Q: What are the two sequences?

A: The target is microsomal glutathione S-transferase 1 from Neoptera: MMAQAVHSSVVLSLDNEVLRSLLVNSSVLVLKMLFMSNLTGLKRLKYKAFNNEEDAKPRHVKPQVNENVERVRRAHLNDVENIPLFFVIGSIYTLTNPTVYFAKSLFLAYTLARVGHTIVYAFAPIPQPARLLCWMVGYGITGYMAVVSLLNFI

The starting design is a 67-residue minibinder: LIEEIIEVVKEIFEVQGSSPEKIAKVVEKAGKLVKKIIKADDDDDDDEEVEAIVELFKAALLATLSA

The predicted pose of the binder on its target:
Amino acid sequence: MMAQAVHSSVVLSLDNEVLRSLLVNSSVLVLKMLFMSNLTGLKRLKYKAFNNEEDAKPRHVKPQVNENVERVRRAHLNDVENIPLFFVIGSIYTLTNPTVYFAKSLFLAYTLARVGHTIVYAFAPIPQPARLLCWMVGYGITGYMAVVSLLNFI
Amino acid sequence: LIEEIIEVVKEIFEVQGSSPEKIAKVVEKAGKLVKKIIKADDDDDDDEEVEAIVELFKAALLATLSA
Repeated sequence: MMAQAVHSSVVLSLDNEVLRSLLVNSSVLVLKMLFMSNLTGLKRLKYKAFNNEEDAKPRHVKPQVNENVERVRRAHLNDVENIPLFFVIGSIYTLTNPTVYFAKSLFLAYTLARVGHTIVYAFAPIPQPARLLCWMVGYGITGYMAVVSLLNFI
Repeated sequence: LIEEIIEVVKEIFEVQGSSPEKIAKVVEKAGKLVKKIIKADDDDDDDEEVEAIVELFKAALLATLSA
């Protein structure tokens, strides 16, 4: 009774604290993803490691692949593979009307896990299992929200 | 270091809904930890780059905790 009434009365506005938290966390994650492209460019300049001749030649270097640049590229690709899933399912999960504190904590944990993944993978390549744990936390949160959303709407 | 990371993560979750002053203190503590982590791996790099990354991290954390 209450769950159905709440679903029909859920307002997609800034007064919805869960939605507002999702929007802030999502905006932070978008900016982080945009930063990954800039970071890749900065690392290429720093290590003079351009993958193709048209970029390397004007800078008087030969094309080469540098592991520090490739770590950033792999971290960025991992973002592209995982973070959009959070945007989609986080929006759907908000419609299940979860408790505010728990939902905010999930979004915060996801954001911290993705930022931690970048730090561990691109800046401070700490030996396993740190990188795996960061990924697992984000993956688990996304999966949890997907399962809860599925069960609430079937 | 792992104990330090766990402590800071706990403080981040505990500070949710607290005053702006308490949030700011936790954000600064978290920023110092991130700087320590990055510097521990490679300290012959550009200090300006590290400071920029730490400030971006602190701004992002402040935004998420202030929502």

All structures and binding changes here are computational predictions, not observations.

Q: What does the site look like?

A: It is a largely helical, hydrophobic surface. The binder's first helix lies against target L108 and L112, its second against I119 and A124, and its third against V28, F35, V115 and F123. An acidic binder loop sits near target K43 and K46.

Q: What does D41H do, in the binder's second helix?

A: It is predicted to be beneficial. Aspartate packs against target A124, while histidine also reaches I126. Binder I38 gains contact with target F123, though binder A60 loses V28. A mostly neutral ring plausibly suits this nonpolar loop better than a carboxylate. This mutant becomes the running best.

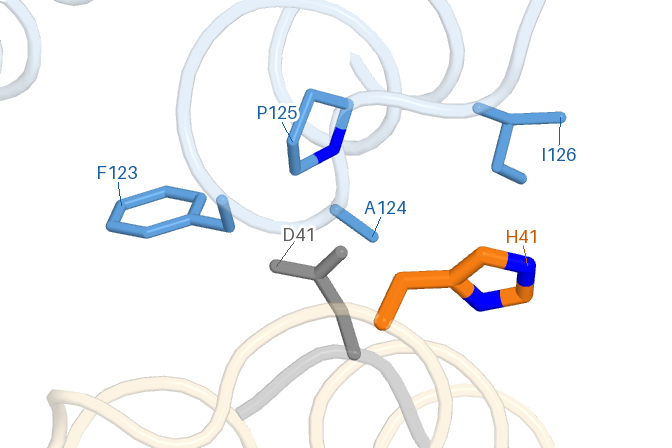
D41H beside target F123, A124, P125 and I126, with the old side chain gray, the new one orange and target residues blue. Throughout, dashed lines are the polar contacts of just the one model drawn; the text follows the consensus of the predictions, so the two can differ.

Q: What about H41K+I53F?

A: The pair is predicted to be neutral and is not kept. Lysine retains target A124 but loses I126. In the third helix, phenylalanine adds target F35 and I119 to isoleucine's contact with F123. Binder A60 regains target V28, while binder E49 loses its salt bridge to K46. Gains and losses may cancel.

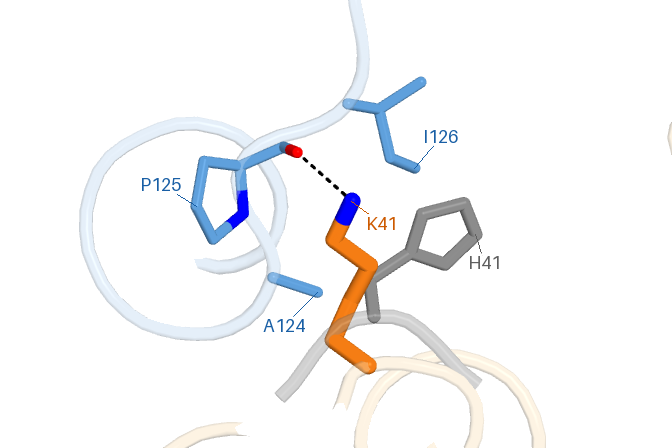
H41K with target A124, P125 and I126.

Q: How does A63F fare?

A: The modelled interaction gets much weaker. This third-helix alanine only grazes target V24 and V28, and the mutant cannot be placed reliably on the target. There may be no room for a ring, but that remains a guess.

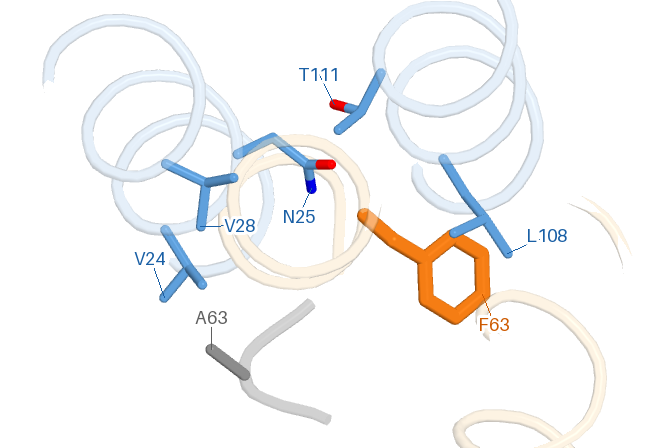
A63F laid onto the earlier design's pose, near target V24, N25, V28, L108 and T111.

Q: And Q16E+V34M+I53V?

A: Together they are predicted to weaken binding greatly. Binder Q16, in a loop, packs against target Y101 and L108 and hydrogen-bonds to S105; glutamate merely brushes them. M34 keeps valine's contact with target I119, and V53 keeps F123 while adding F35. Binder E49 loses target K46, and binder L65 loses L108. Swapping the amide for a charge is a plausible cause, but it is not isolated.

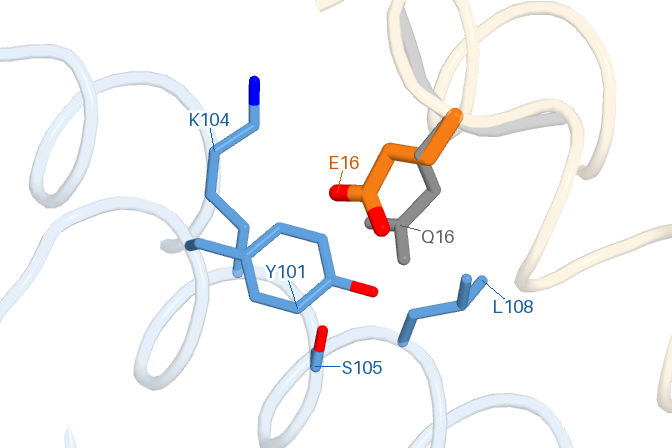
Q16E with target Y101, K104, S105 and L108.

Q: What happens with I12F, in the first helix?

A: It is predicted to be strongly deleterious. Isoleucine rests on target L108 and L112, whereas phenylalanine holds only L112, and neighbouring binder F13 loses L112. The rigid ring seems to disrupt packing that a branched side chain allows.

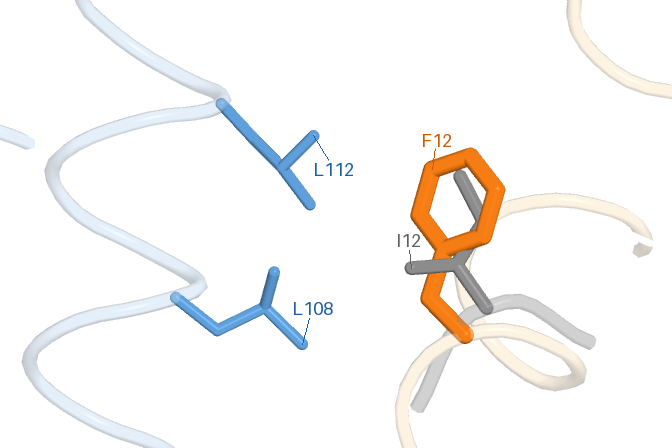
I12F with target L108 and L112.

Q: What does D42E do, in the acidic loop?

A: The modelled interaction is essentially unchanged. Aspartate skims target F123, and glutamate skims F123 and P125. The longer acid finds no firm partner and is not kept.

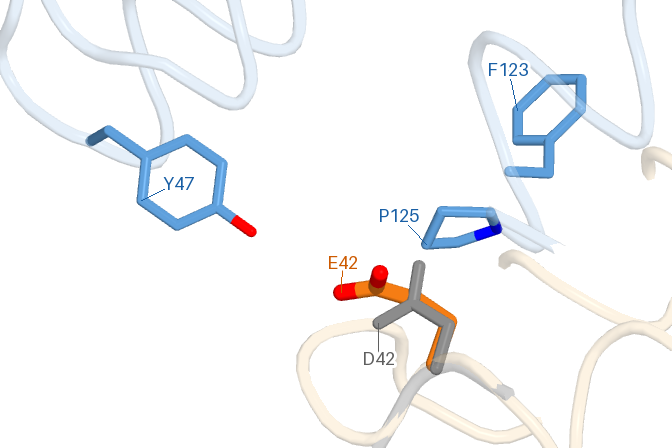
D42E with target Y47, F123 and P125.

Q: How about D42Q+A67Y?

A: This mutant is predicted to weaken binding. Glutamine at 42 still only grazes target F123, and tyrosine at the binder's C-terminus packs on target V24, as alanine does. Binder D44 loses a backbone hydrogen bond to target K46. That loss may matter, but neither edit can be singled out.

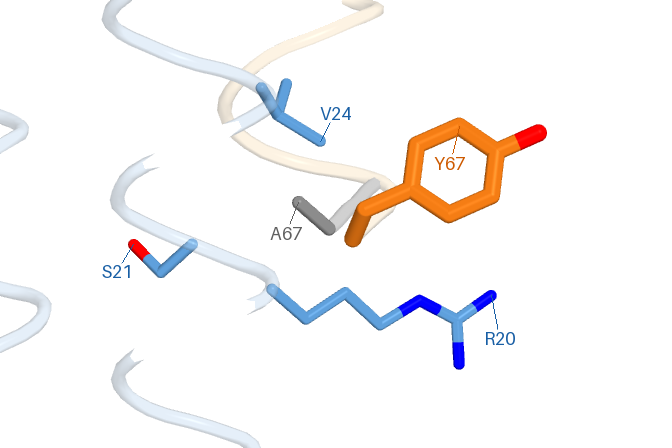
A67Y with target R20, S21 and V24.

Q: And L62K, in the third helix?

A: It is predicted to be neutral and is left behind. Neither side chain makes lasting contact with the target, which probably explains why a charge is tolerated.

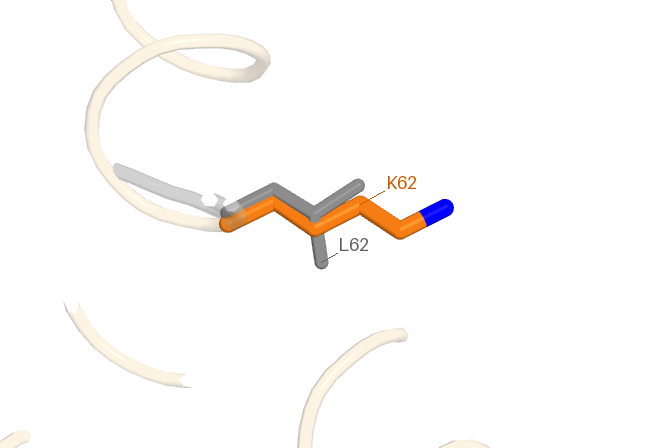
L62K, with no target residue close enough to draw.

Q: What comes of I37N+H41F?

A: The modelled interaction gets weaker. Binder I37, in the second helix, lightly touches target I119, A124 and I126, and asparagine loses those contacts. F41 keeps histidine's packing on A124 and I126. Binder I38 shifts from target F123 to I119, and binder D44 loses its backbone bond to K46. A polar residue at 37 may suit this greasy patch poorly, though the phenylalanine could also contribute.

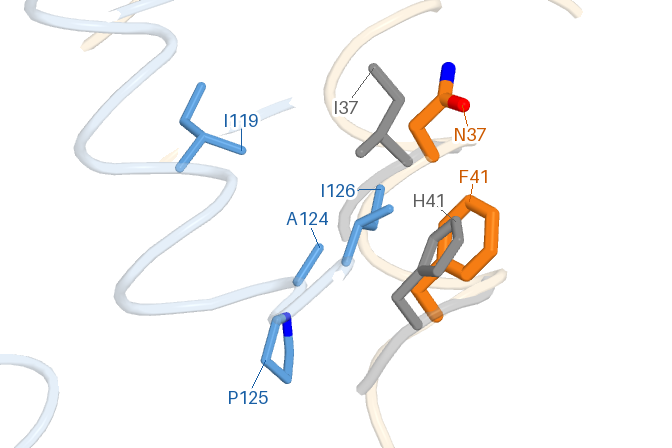
I37N+H41F with target I119, A124, P125 and I126.

Q: What does E49L do?

A: It is predicted to be strongly deleterious. Binder E49, in the third helix, forms salt bridges with target K43 and K46, which leucine cannot do. Lost charge pairing is a reasonable explanation, but the mutant has no dependable pose to confirm it.

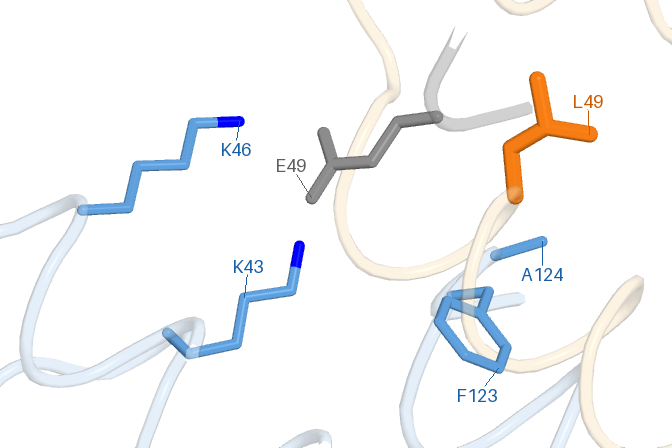
E49L laid onto the earlier design's pose, near target K43, K46, F123 and A124.

Q: What about D42S+T64V?

A: The pair is predicted to strengthen binding. Where aspartate only skims target F123, serine hydrogen-bonds to its backbone. In the third helix, valine keeps threonine's packing on target N25 and V28 and adds L108. A short hydrogen-bond donor and a methyl in place of a hydroxyl both look well matched, so either could be responsible. Both enter the running best.

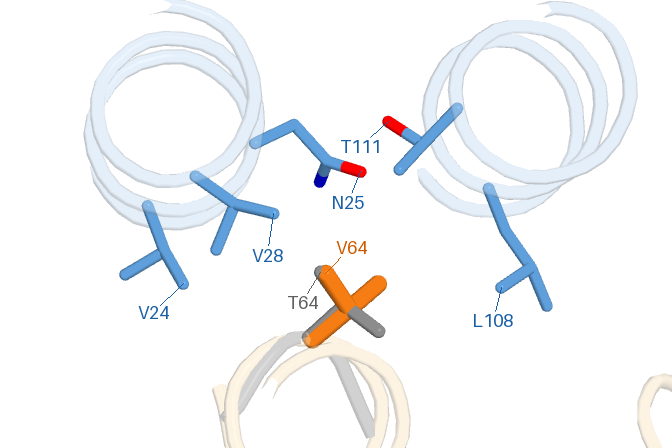
T64V with target V24, N25, V28, L108 and T111.

Q: How does A60G fare, in the third helix?

A: The modelled interaction stays about the same. Alanine and glycine both make only glancing contact with target V28, so the methyl appears to add little. The running best keeps alanine.

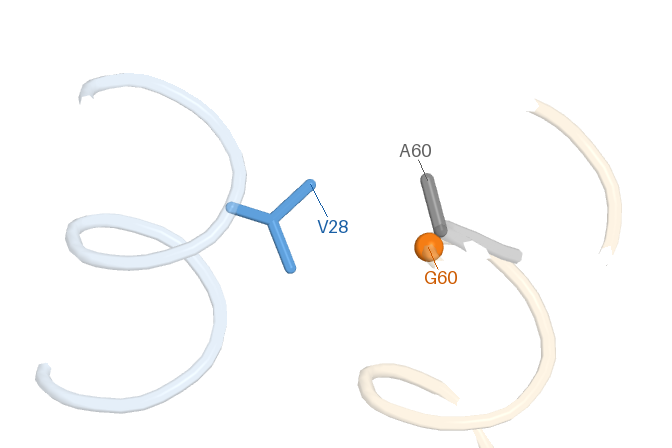
A60G with target V28.

Q: And D45Y, in the acidic loop?

A: It is predicted to be beneficial. In the running best, D45 no longer has a stable target partner. Tyrosine packs against target K43 and F123 and hydrogen-bonds to K43 and the backbone of A122. Its ring and hydroxyl seem to suit this mixed polar and nonpolar spot, even though binder E49 loses its salt bridge to K43. The edit is carried forward.

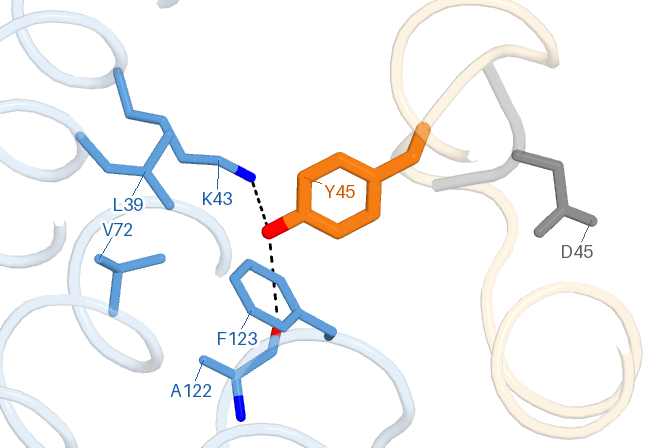
D45Y with target L39, K43, V72, A122 and F123.

Q: What does S18D do?

A: It is predicted to be neutral and is not adopted. This binder loop position stays clear of the target with either residue.

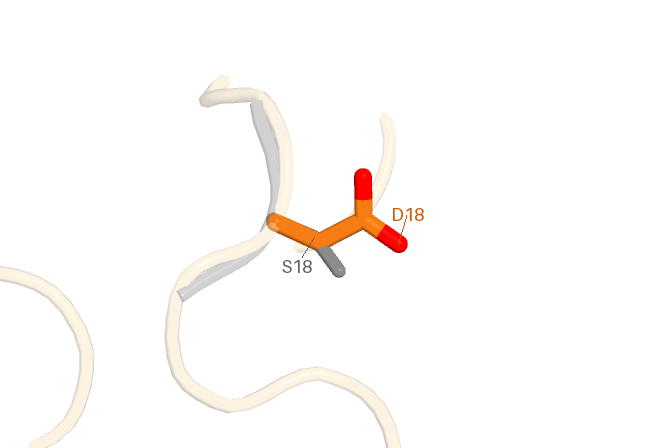
S18D, with no target residue close enough to draw.

Q: What happens with I2P+I5V+A60G?

A: The modelled interaction gets stronger, and this becomes the running best. Binder position 2, at the N-terminus, and position 5, in the first helix, make no sustained target contact before or after. Position 60 still only brushes target V28, and A60G alone is predicted to be neutral in an earlier design. The contacts do not explain the gain.

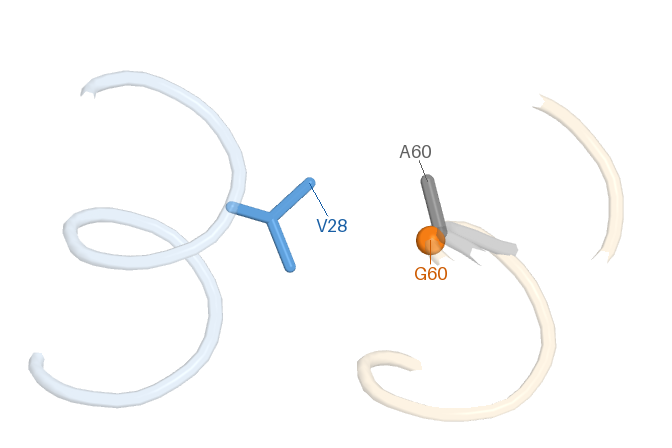
A60G with target V28.

Q: How about F13E+L56Y+G60A?

A: The combination is predicted to weaken binding greatly. Binder F13 packs on target S105, L108, A109 and L112, while glutamate only grazes Y101, S105 and L108. In the third helix, Y56 keeps leucine's contact with target F35 and adds packing and backbone hydrogen bonds at L31 and K32. A60 packs on target V28 again. Putting a charge on the leucine patch probably outweighs those additions, though F13E is not seen alone.

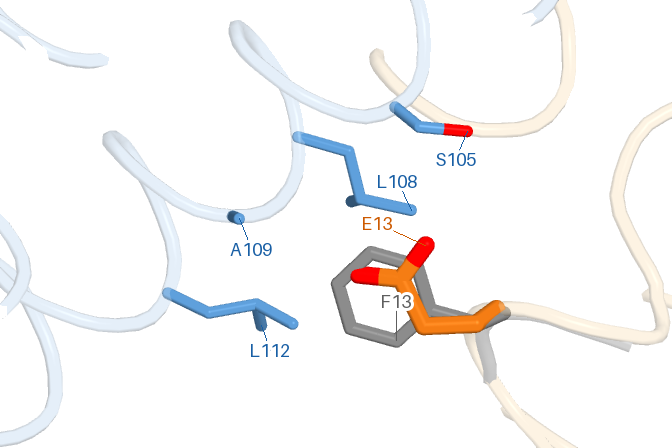
F13E with target S105, L108, A109 and L112.

Q: And E21Q, in the binder's second helix?

A: It is predicted to be neutral. Neither residue engages the target, and the running best stays as it is.

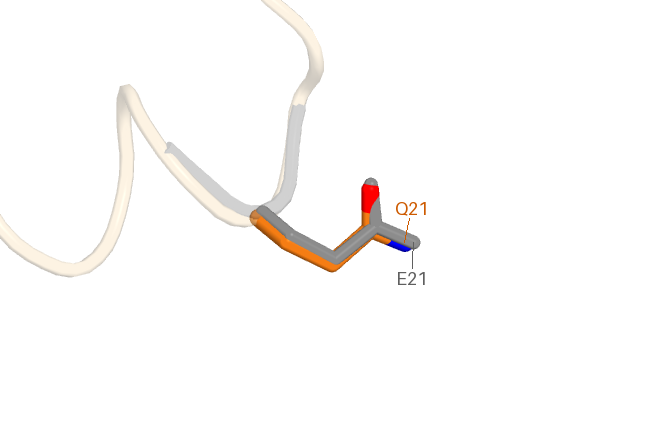
E21Q, with no target residue close enough to draw.

Q: Which design is best overall?

A: The one carrying I2P+I5V+D41H+D42S+D45Y+A60G+T64V. It is predicted to bind much more strongly than the start, with a confidently modelled interface.

Its sequence is: LPEEVIEVVKEIFEVQGSSPEKIAKVVEKAGKLVKKIIKAHSDDYDDEEVEAIVELFKAGLLAVLSA

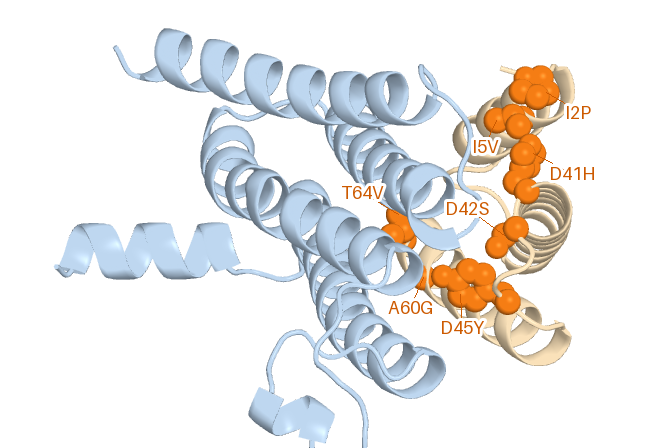
The final complex, with the target pale blue, the binder pale orange and side chains that differ from the start as orange spheres.

Q: What does this target want from a binder?

A: The predictions favor hydrophobic cover for target L108 and L112: binder I12 and F13, supported on L108 by V64 and L65, with the neutral amide of Q16 bonding to target S105. Binder V34, I38, I53, L56 and F57 extend the nonpolar face across target I119, F123, F35 and V115.

Around target residues 122 to 126, they favor histidine at binder 41, a small donor such as serine at 42, and tyrosine at 45. Acids still belong near the target's lysines. In the final design, binder D44 forms salt bridges with target K43 and K46 and also engages Y47 and N68. Binder E49 is worth keeping too, although its own salt bridges do not persist.

The predictions argue against phenylalanine at binder 12 or 63 and leucine at 49. Less firmly, since those edits come in combinations, they disfavor acids at 13 and 16 and asparagine at 37. Binder positions 18, 21 and 62 tolerate the polar edits tried, with no predicted gain.